# Shaping a minibinder around an arginine on a bacterial isomerase

An arginine stands on a helix of this bacterial isomerase, flanked by a leucine, a valine and a glutamate, with a loop methionine nearby. A minibinder of 92 residues meets this site with its first and second helices. Every structure and binding effect described here comes from computation, not experiment.

Target sequence: MPQIRIEHSANLAGAFEPGQLALSIHRLCVEHAKATMDACKSRVINVGDVIVADGAAEGFTMHAEIGLLKGRTAEAKGALAEAVLARLAGAVEGKPGVNLSVEVRDMDTDTYRKQVSS

Starting binder sequence: SAELKQRIRQVMEEVDAMLDPTVREFFRARRRDPNSPREQRLRASVQRLNDAFEVLVELKESDPSPAYVEAALREIQAEMERIRAENEAASN

The predicted pose of the binder on its target:
Amino acid sequence: MPQIRIEHSANLAGAFEPGQLALSIHRLCVEHAKATMDACKSRVINVGDVIVADGAAEGFTMHAEIGLLKGRTAEAKGALAEAVLARLAGAVEGKPGVNLSVEVRDMDTDTYRKQVSS
Amino acid sequence: SAELKQRIRQVMEEVDAMLDPTVREFFRARRRDPNSPREQRLRASVQRLNDAFEVLVELKESDPSPAYVEAALREIQAEMERIRAENEAASN
Repeated sequence: MPQIRIEHSANLAGAFEPGQLALSIHRLCVEHAKATMDACKSRVINVGDVIVADGAAEGFTMHAEIGLLKGRTAEAKGALAEAVLARLAGAVEGKPGVNLSVEVRDMDTDTYRKQVSS
Repeated sequence: SAELKQRIRQVMEEVDAMLDPTVREFFRARRRDPNSPREQRLRASVQRLNDAFEVLVELKESDPSPAYVEAALREIQAEMERIRAENEAASN
């Protein structure tokens, strides 16, 4: 069930391997959120227009949103968020001034549906 | 036990450290020549390491007998050595 969205400013394109980053985050979901690898799905989005603060300086951002079904403890979700933040930091190692953030959110169990198309 | 859980965590870190560069090389191989023998070998390596990681998470959570944990850790480390050897041989 983990549904993962990784957004980054276009000026970070090529600074990291999207597949490597996404799969490392999947492993953190397996470890911290009792997910299965097969249930993890990520999208990595190159965002063209990113504005930070007053917009005067070039903006560098990377944000990960991790959707989990309800039932994980606040401690487990916090540990996951901290571990993912460290992986984002590793992905942009050597590029200063990148605004990094992570949010773990609960998805509505009653309305979440999934299947594999045939 | 705390000692066994620490050993499990150590092996999880070893698998993770091997996965990061293996996944990087897998995606490079896919971009260069999708479905090439190199891409297929690296894809299999990634799958085998991910399977090992899931076993380690289960060992940590289910807390099975020490003998069971010892056998599982030895098998996982042997699998890692086989993968490493296969990838070393292929780069020659």

The arginine is the target's Arg27, and at the start it forms salt bridges with the binder's Asp16 and Asp20. Each variant is made from the working design, the best so far, and compared with it.

## The groove beside the target's Arg27

The first substitution is phenylalanine 53 to tryptophan, on the binder's second helix, where the phenyl ring rests against the target's Arg27 and Glu31. Predicted affinity rises sharply. The indole keeps those contacts, reaches the target's Val30 and hydrogen-bonds to the backbone of Arg27. A broader ring with an NH donor probably suits a surface that offers both nonpolar carbon and a carbonyl. Trp53 enters the working design.

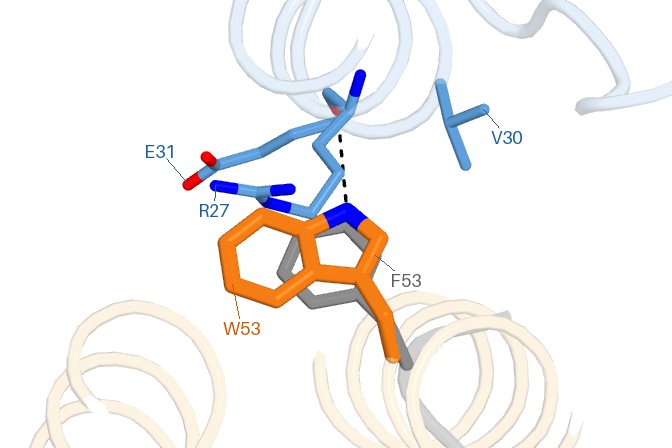
Phenylalanine 53 to tryptophan, with the old side chain gray, the new one orange and the target's Arg27, Val30 and Glu31 blue. These views use one predicted model apiece and draw its polar contacts as dashes; only those that persist from model to model count as bonds in the text.

On the first helix, leucine 19 to valine comes with valine 23 to leucine. The binder's Leu19 lies against the target's Arg27, and its Val23 against the target's Gln20 and Leu23. According to the prediction, this variant binds far worse than the working design. Both positions keep their partners, but the binder's Asp20 loses a hydrogen bond to the target's Gln20, and its Arg24 and Phe27 lose contacts too. The reshaped pair may seat the helix differently, though neither substitution can be singled out.

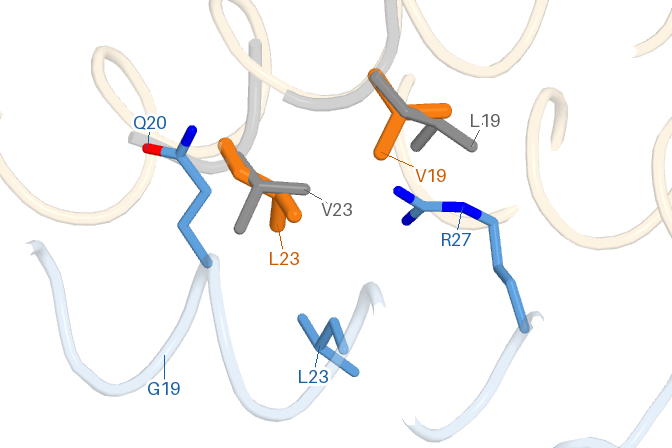
Leucine 19 to valine and valine 23 to leucine, with the target's Gly19, Gln20, Leu23 and Arg27.

Leucine 19 to aspartate puts a charge in place of that nonpolar contact with the target's Arg27. Binding drops steeply in the model, even though Asp19 stays against the arginine and forms a salt bridge. The bridge may not repay the cost of stripping water from a carboxylate and losing leucine's hydrophobic cover.

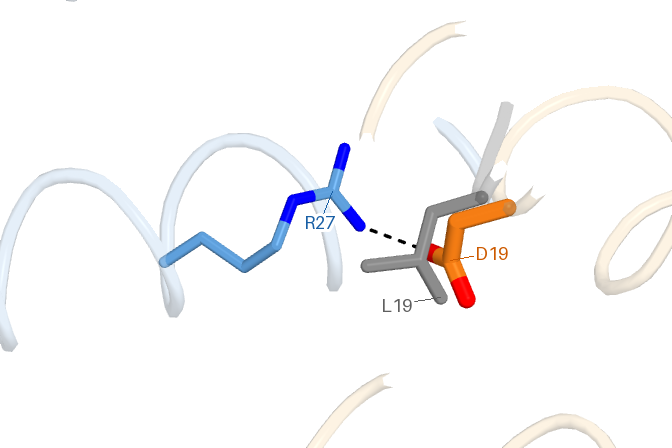
Leucine 19 to aspartate, beside the target's Arg27.

## The second helix, from the target's Glu31 to Met37

Glutamate 25 to alanine is paired with lysine 60 to arginine. The binder's Glu25 has no lasting contact with the target, while its Lys60 forms a salt bridge with the target's Glu31. In predicted binding, the variant underperforms the working design. Arg60 keeps the bridge and leans against Glu31, and Ala25 stays clear of the target. The contacts do not explain the decline, which could come from either substitution.

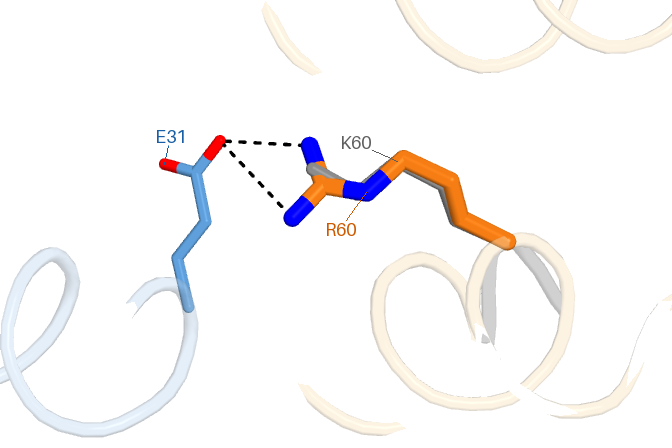
Lysine 60 to arginine, beside the target's Glu31.

Glutamate 54 to aspartate shortens a binder side chain that hydrogen-bonds to the backbone of the target's Met37. Taken on its own, it is predicted to disfavor binding. Asp54 only grazes the target's Val30, and the binder's Asn50 loses touch with Met37. With one methylene fewer, the carboxylate probably cannot reach the loop.

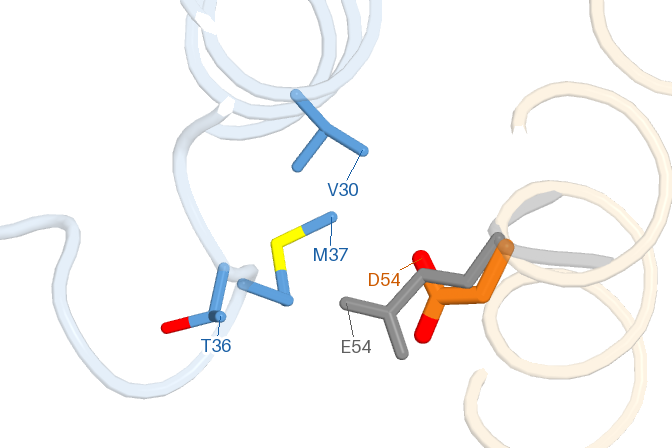
Glutamate 54 to aspartate, with the target's Val30, Thr36 and Met37.

Lysine 60 to glutamate reverses the binder's charge in the salt bridge with the target's Glu31. Computed affinity falls relative to the working design. Negative charges now sit close together, so repulsion has likely replaced attraction.

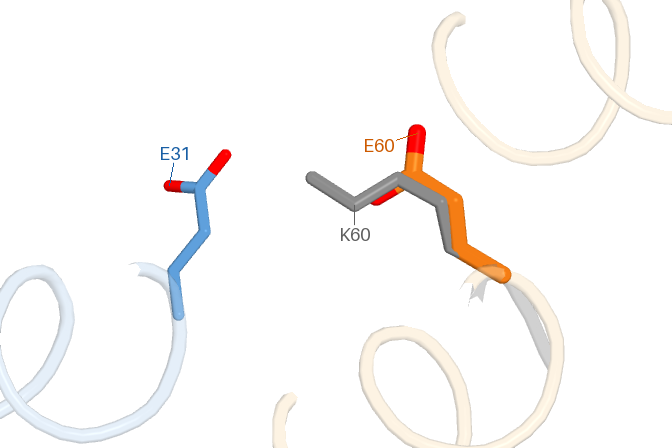
Lysine 60 to glutamate, beside the target's Glu31.

Asparagine 50 to leucine changes a binder residue that touches the target's Met37. By the prediction, the variant binds about as well as the working design. Leu50 contacts the target's Arg27 as well as Met37, but extra nonpolar contact alone seems to buy little here. Asn50 stays.

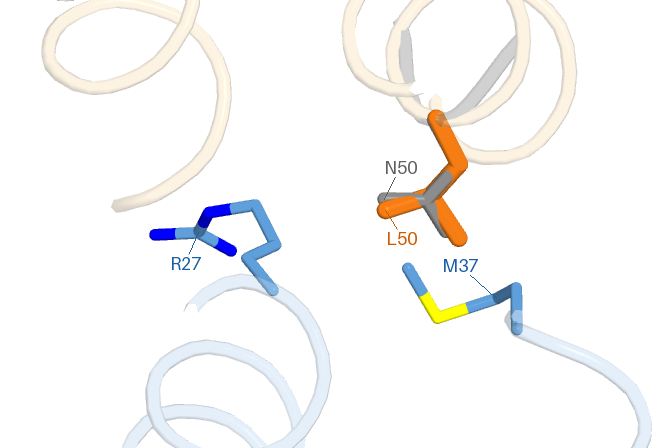
Asparagine 50 to leucine, with the target's Arg27 and Met37.

Lysine 60 to tyrosine offers a neutral ring in place of the amine paired with the target's Glu31. Modelled binding drops heavily. Tyr60 finds no stable partner, and the binder's Asp20 loses its hydrogen bond to the target's Gln20. That distant loss suggests a wider shift, which might explain why tyrosine costs more than glutamate.

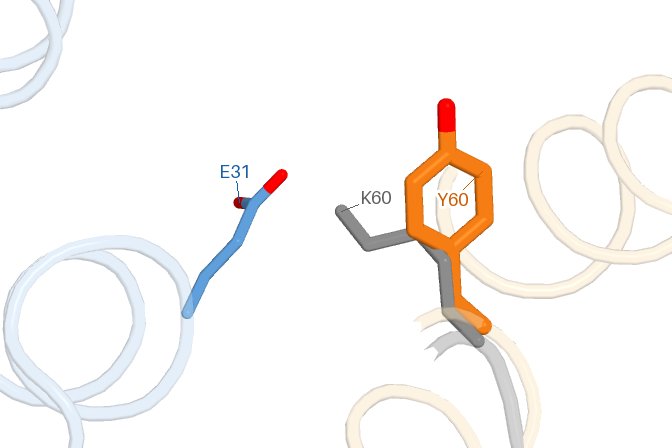
Lysine 60 to tyrosine, with the target's Glu31.

## The flanks of the site

Phenylalanine 27 to serine removes a ring on the binder's first helix that covers the target's Gly19 and Leu23. The variant's predicted binding falls far short of the working design's. Ser27 makes no persistent contact, and the target's Gln20 hydrogen-bonds to the binder's Arg24 instead of Asp20. Glycine leaves room for a flat ring to approach the helix, and serine is probably too small and polar to fill it.

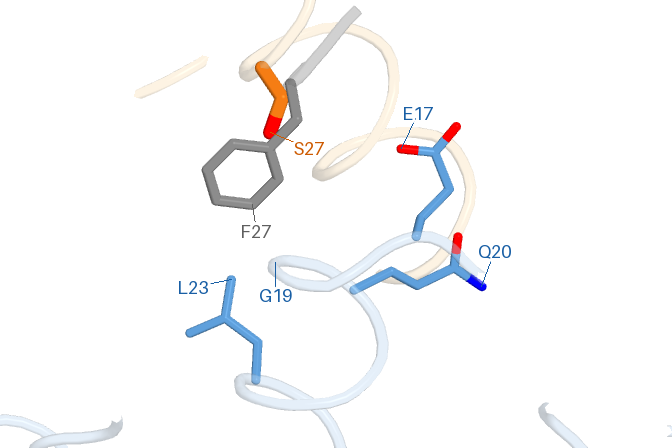
Phenylalanine 27 to serine, with the target's Glu17, Gly19, Gln20 and Leu23.

Asparagine 50 to threonine places a branched polar side chain at the binder's contact with the target's Met37. By itself, it appears roughly neutral for computed binding. Thr50 touches Met37 as asparagine does, so it probably offers nothing new, and Asn50 stays.

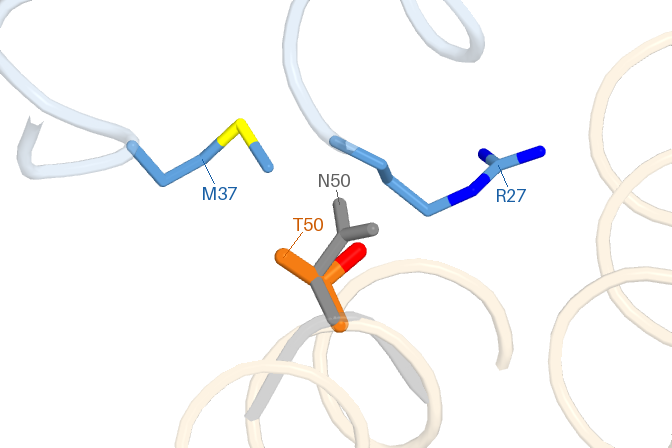
Asparagine 50 to threonine, with the target's Arg27 and Met37.

Aspartate 16 to lysine comes with glutamate 61 to methionine. The binder's Asp16 bridges the target's Arg27 and Arg87, while its Glu61 just brushes the target's Glu31 and Lys34. Predicted affinity falls sharply. Met61 settles against Lys34, but Lys16 has no regular partner, and contacts shift at the binder's Asp20, Arg24 and Glu54. Trading those salt bridges for a positive charge near arginines is the likelier cause, though it is not tested alone.

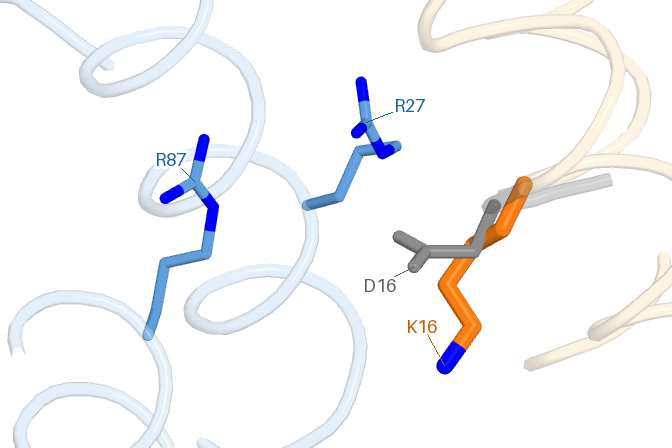
Aspartate 16 to lysine, with the target's Arg27 and Arg87.

## Between the target's Arg27 and Met37

Asparagine 50 to histidine brings an imidazole to the binder position touching the target's Met37. According to the prediction, the variant binds better than the working design. His50 contacts the target's Leu23, Arg27 and Met37 and hydrogen-bonds to Arg27, while the binder's Glu54 gains contact with Met37. Since leucine also reaches Arg27 without benefit, the gain plausibly comes from the ring's wider fit and its hydrogen bond. His50 joins Trp53 in the working design.

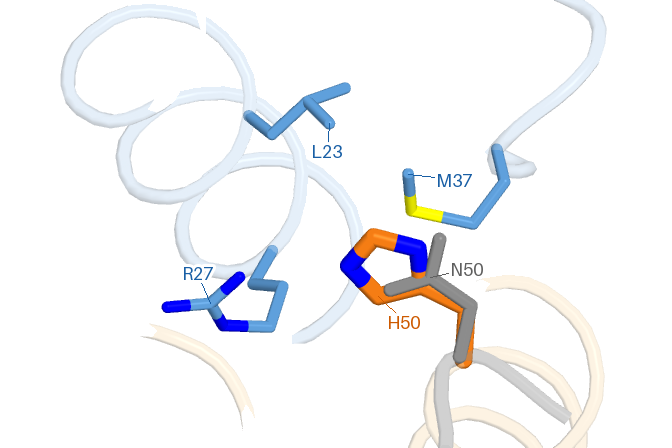
Asparagine 50 to histidine, with the target's Leu23, Arg27 and Met37.

Histidine 50 to arginine, with glutamate 54 to methionine, replaces both that ring and the binder's hydrogen bond to the backbone of the target's Met37. Binding drops steeply in the model. Arg50 scarcely reaches Met37, and Met54 lies against the target's Val30. The binder's Trp53 loses its backbone hydrogen bond and its contact with Val30. Repulsion from the target's Arg27 and the lost bond to the loop could both contribute.

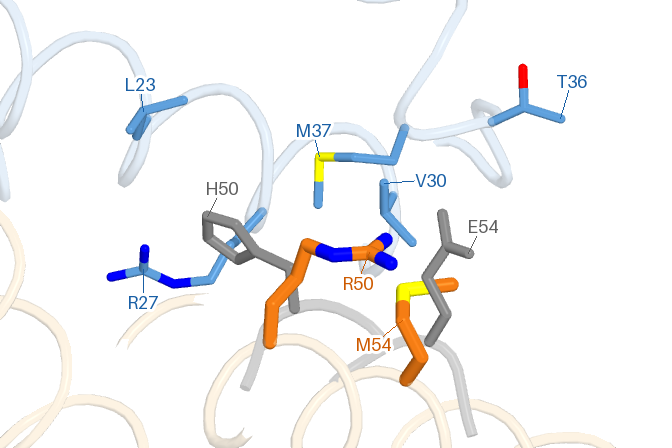
Histidine 50 to arginine and glutamate 54 to methionine, with the target's Leu23, Arg27, Val30, Thr36 and Met37.

## The polar face of the first helix

Aspartate 20 to arginine alters a binder residue that hydrogen-bonds to the target's Gln20 and forms a salt bridge with Arg27. In predicted binding, the variant trails the working design badly. Arg20 makes only glancing contact with either, and the binder's Met12, Asp16 and Arg24 each lose an interaction. A long cation facing the target's arginine probably unsettles much of this helix.

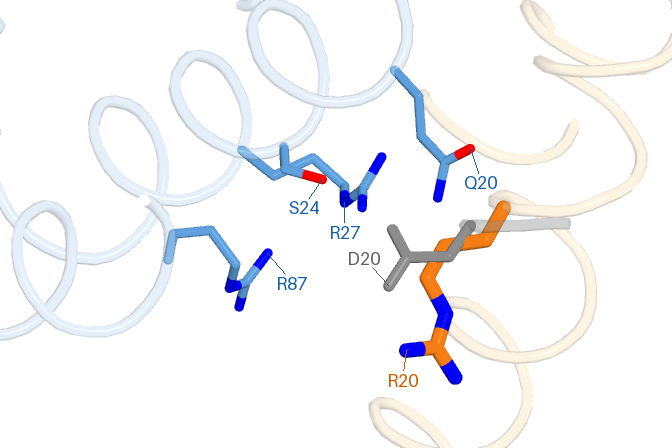
Aspartate 20 to arginine, with the target's Gln20, Ser24, Arg27 and Arg87.

Methionine 12 to threonine is combined with aspartate 16 to threonine. The binder's Met12 rests against the target's Glu31, and its Asp16 bridges the target's Arg27 and Arg87. Taken together, the substitutions are predicted to disfavor binding strongly. The variant cannot be placed reliably on the target, so its contacts are unknown. Threonine lacks methionine's reach and aspartate's charge, and either loss may matter.

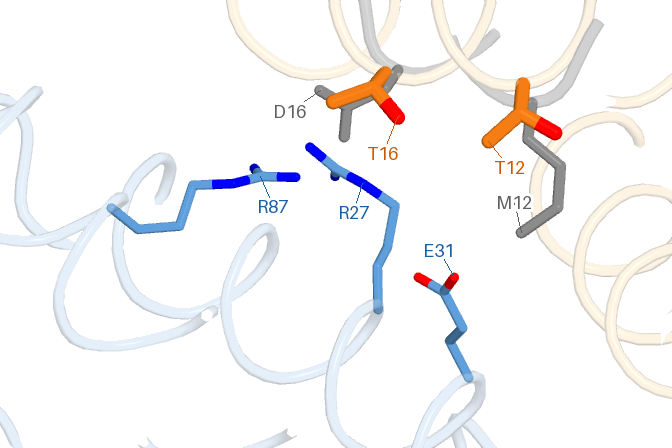
Methionine 12 to threonine and aspartate 16 to threonine, laid onto the working design's pose, with the target's Arg27, Glu31 and Arg87.

Valine 23 to glutamate comes with arginine 24 to lysine. The binder's Val23 touches the target's Gln20 and Leu23, and its Arg24 touches the target's Glu17. Predicted affinity rises. Glu23 keeps valine's contacts and adds a salt bridge to the target's Arg27, while the binder's Lys24 and Phe27 both gain contact with Gln20. Unlike aspartate at position 19, glutamate may be long enough to supply both packing and charge, but the credit belongs to the pair. Both are carried forward.

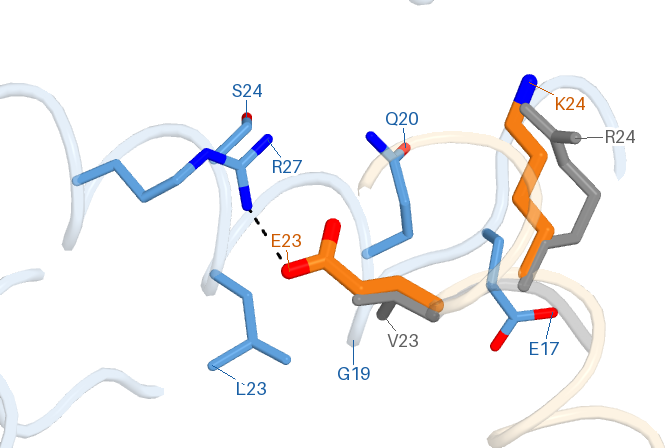
Valine 23 to glutamate and arginine 24 to lysine, with the target's Glu17, Gly19, Gln20, Leu23, Ser24 and Arg27.

## What the target asks of a binder

The best design carries Glu23, Lys24, His50 and Trp53. It is predicted to bind far better than the starting design, with a confidently modelled interface.

Final binder sequence: SAELKQRIRQVMEEVDAMLDPTEKEFFRARRRDPNSPREQRLRASVQRLHDAWEVLVELKESDPSPAYVEAALREIQAEMERIRAENEAASN

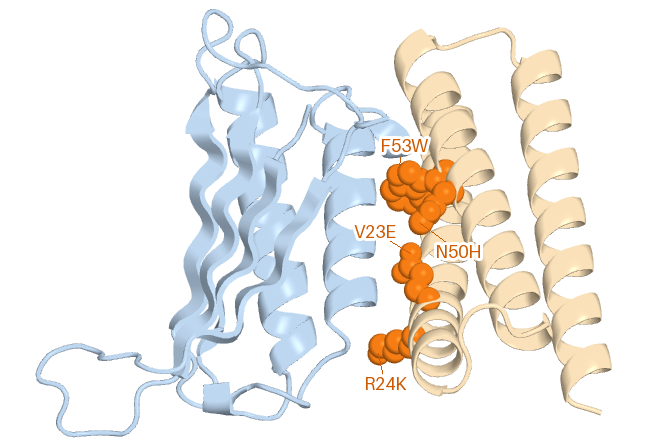
The final complex, with the target pale blue, the binder pale orange and the side chains that differ from the start as orange spheres.

The predictions favor surrounding the target's Arg27 with both charge and shape. The binder supplies carboxylates at positions 16, 20 and 23, the last tested only alongside Lys24, and hydrophobic cover from Leu19. Rings that also hydrogen-bond suit positions 50 and 53, as histidine and tryptophan respectively.

At the edges, the predictions favor the binder's Phe27 over the target's Gly19 and Leu23, a full-length Glu54 reaching the backbone of the target's Met37, and Lys60 opposite the target's Glu31. They argue against positive charge facing the target's Arg27, an acid or a tyrosine at position 60, and shorter side chains at 27 and 54. They also warn against giving up Leu19 for an aspartate, even to gain a salt bridge.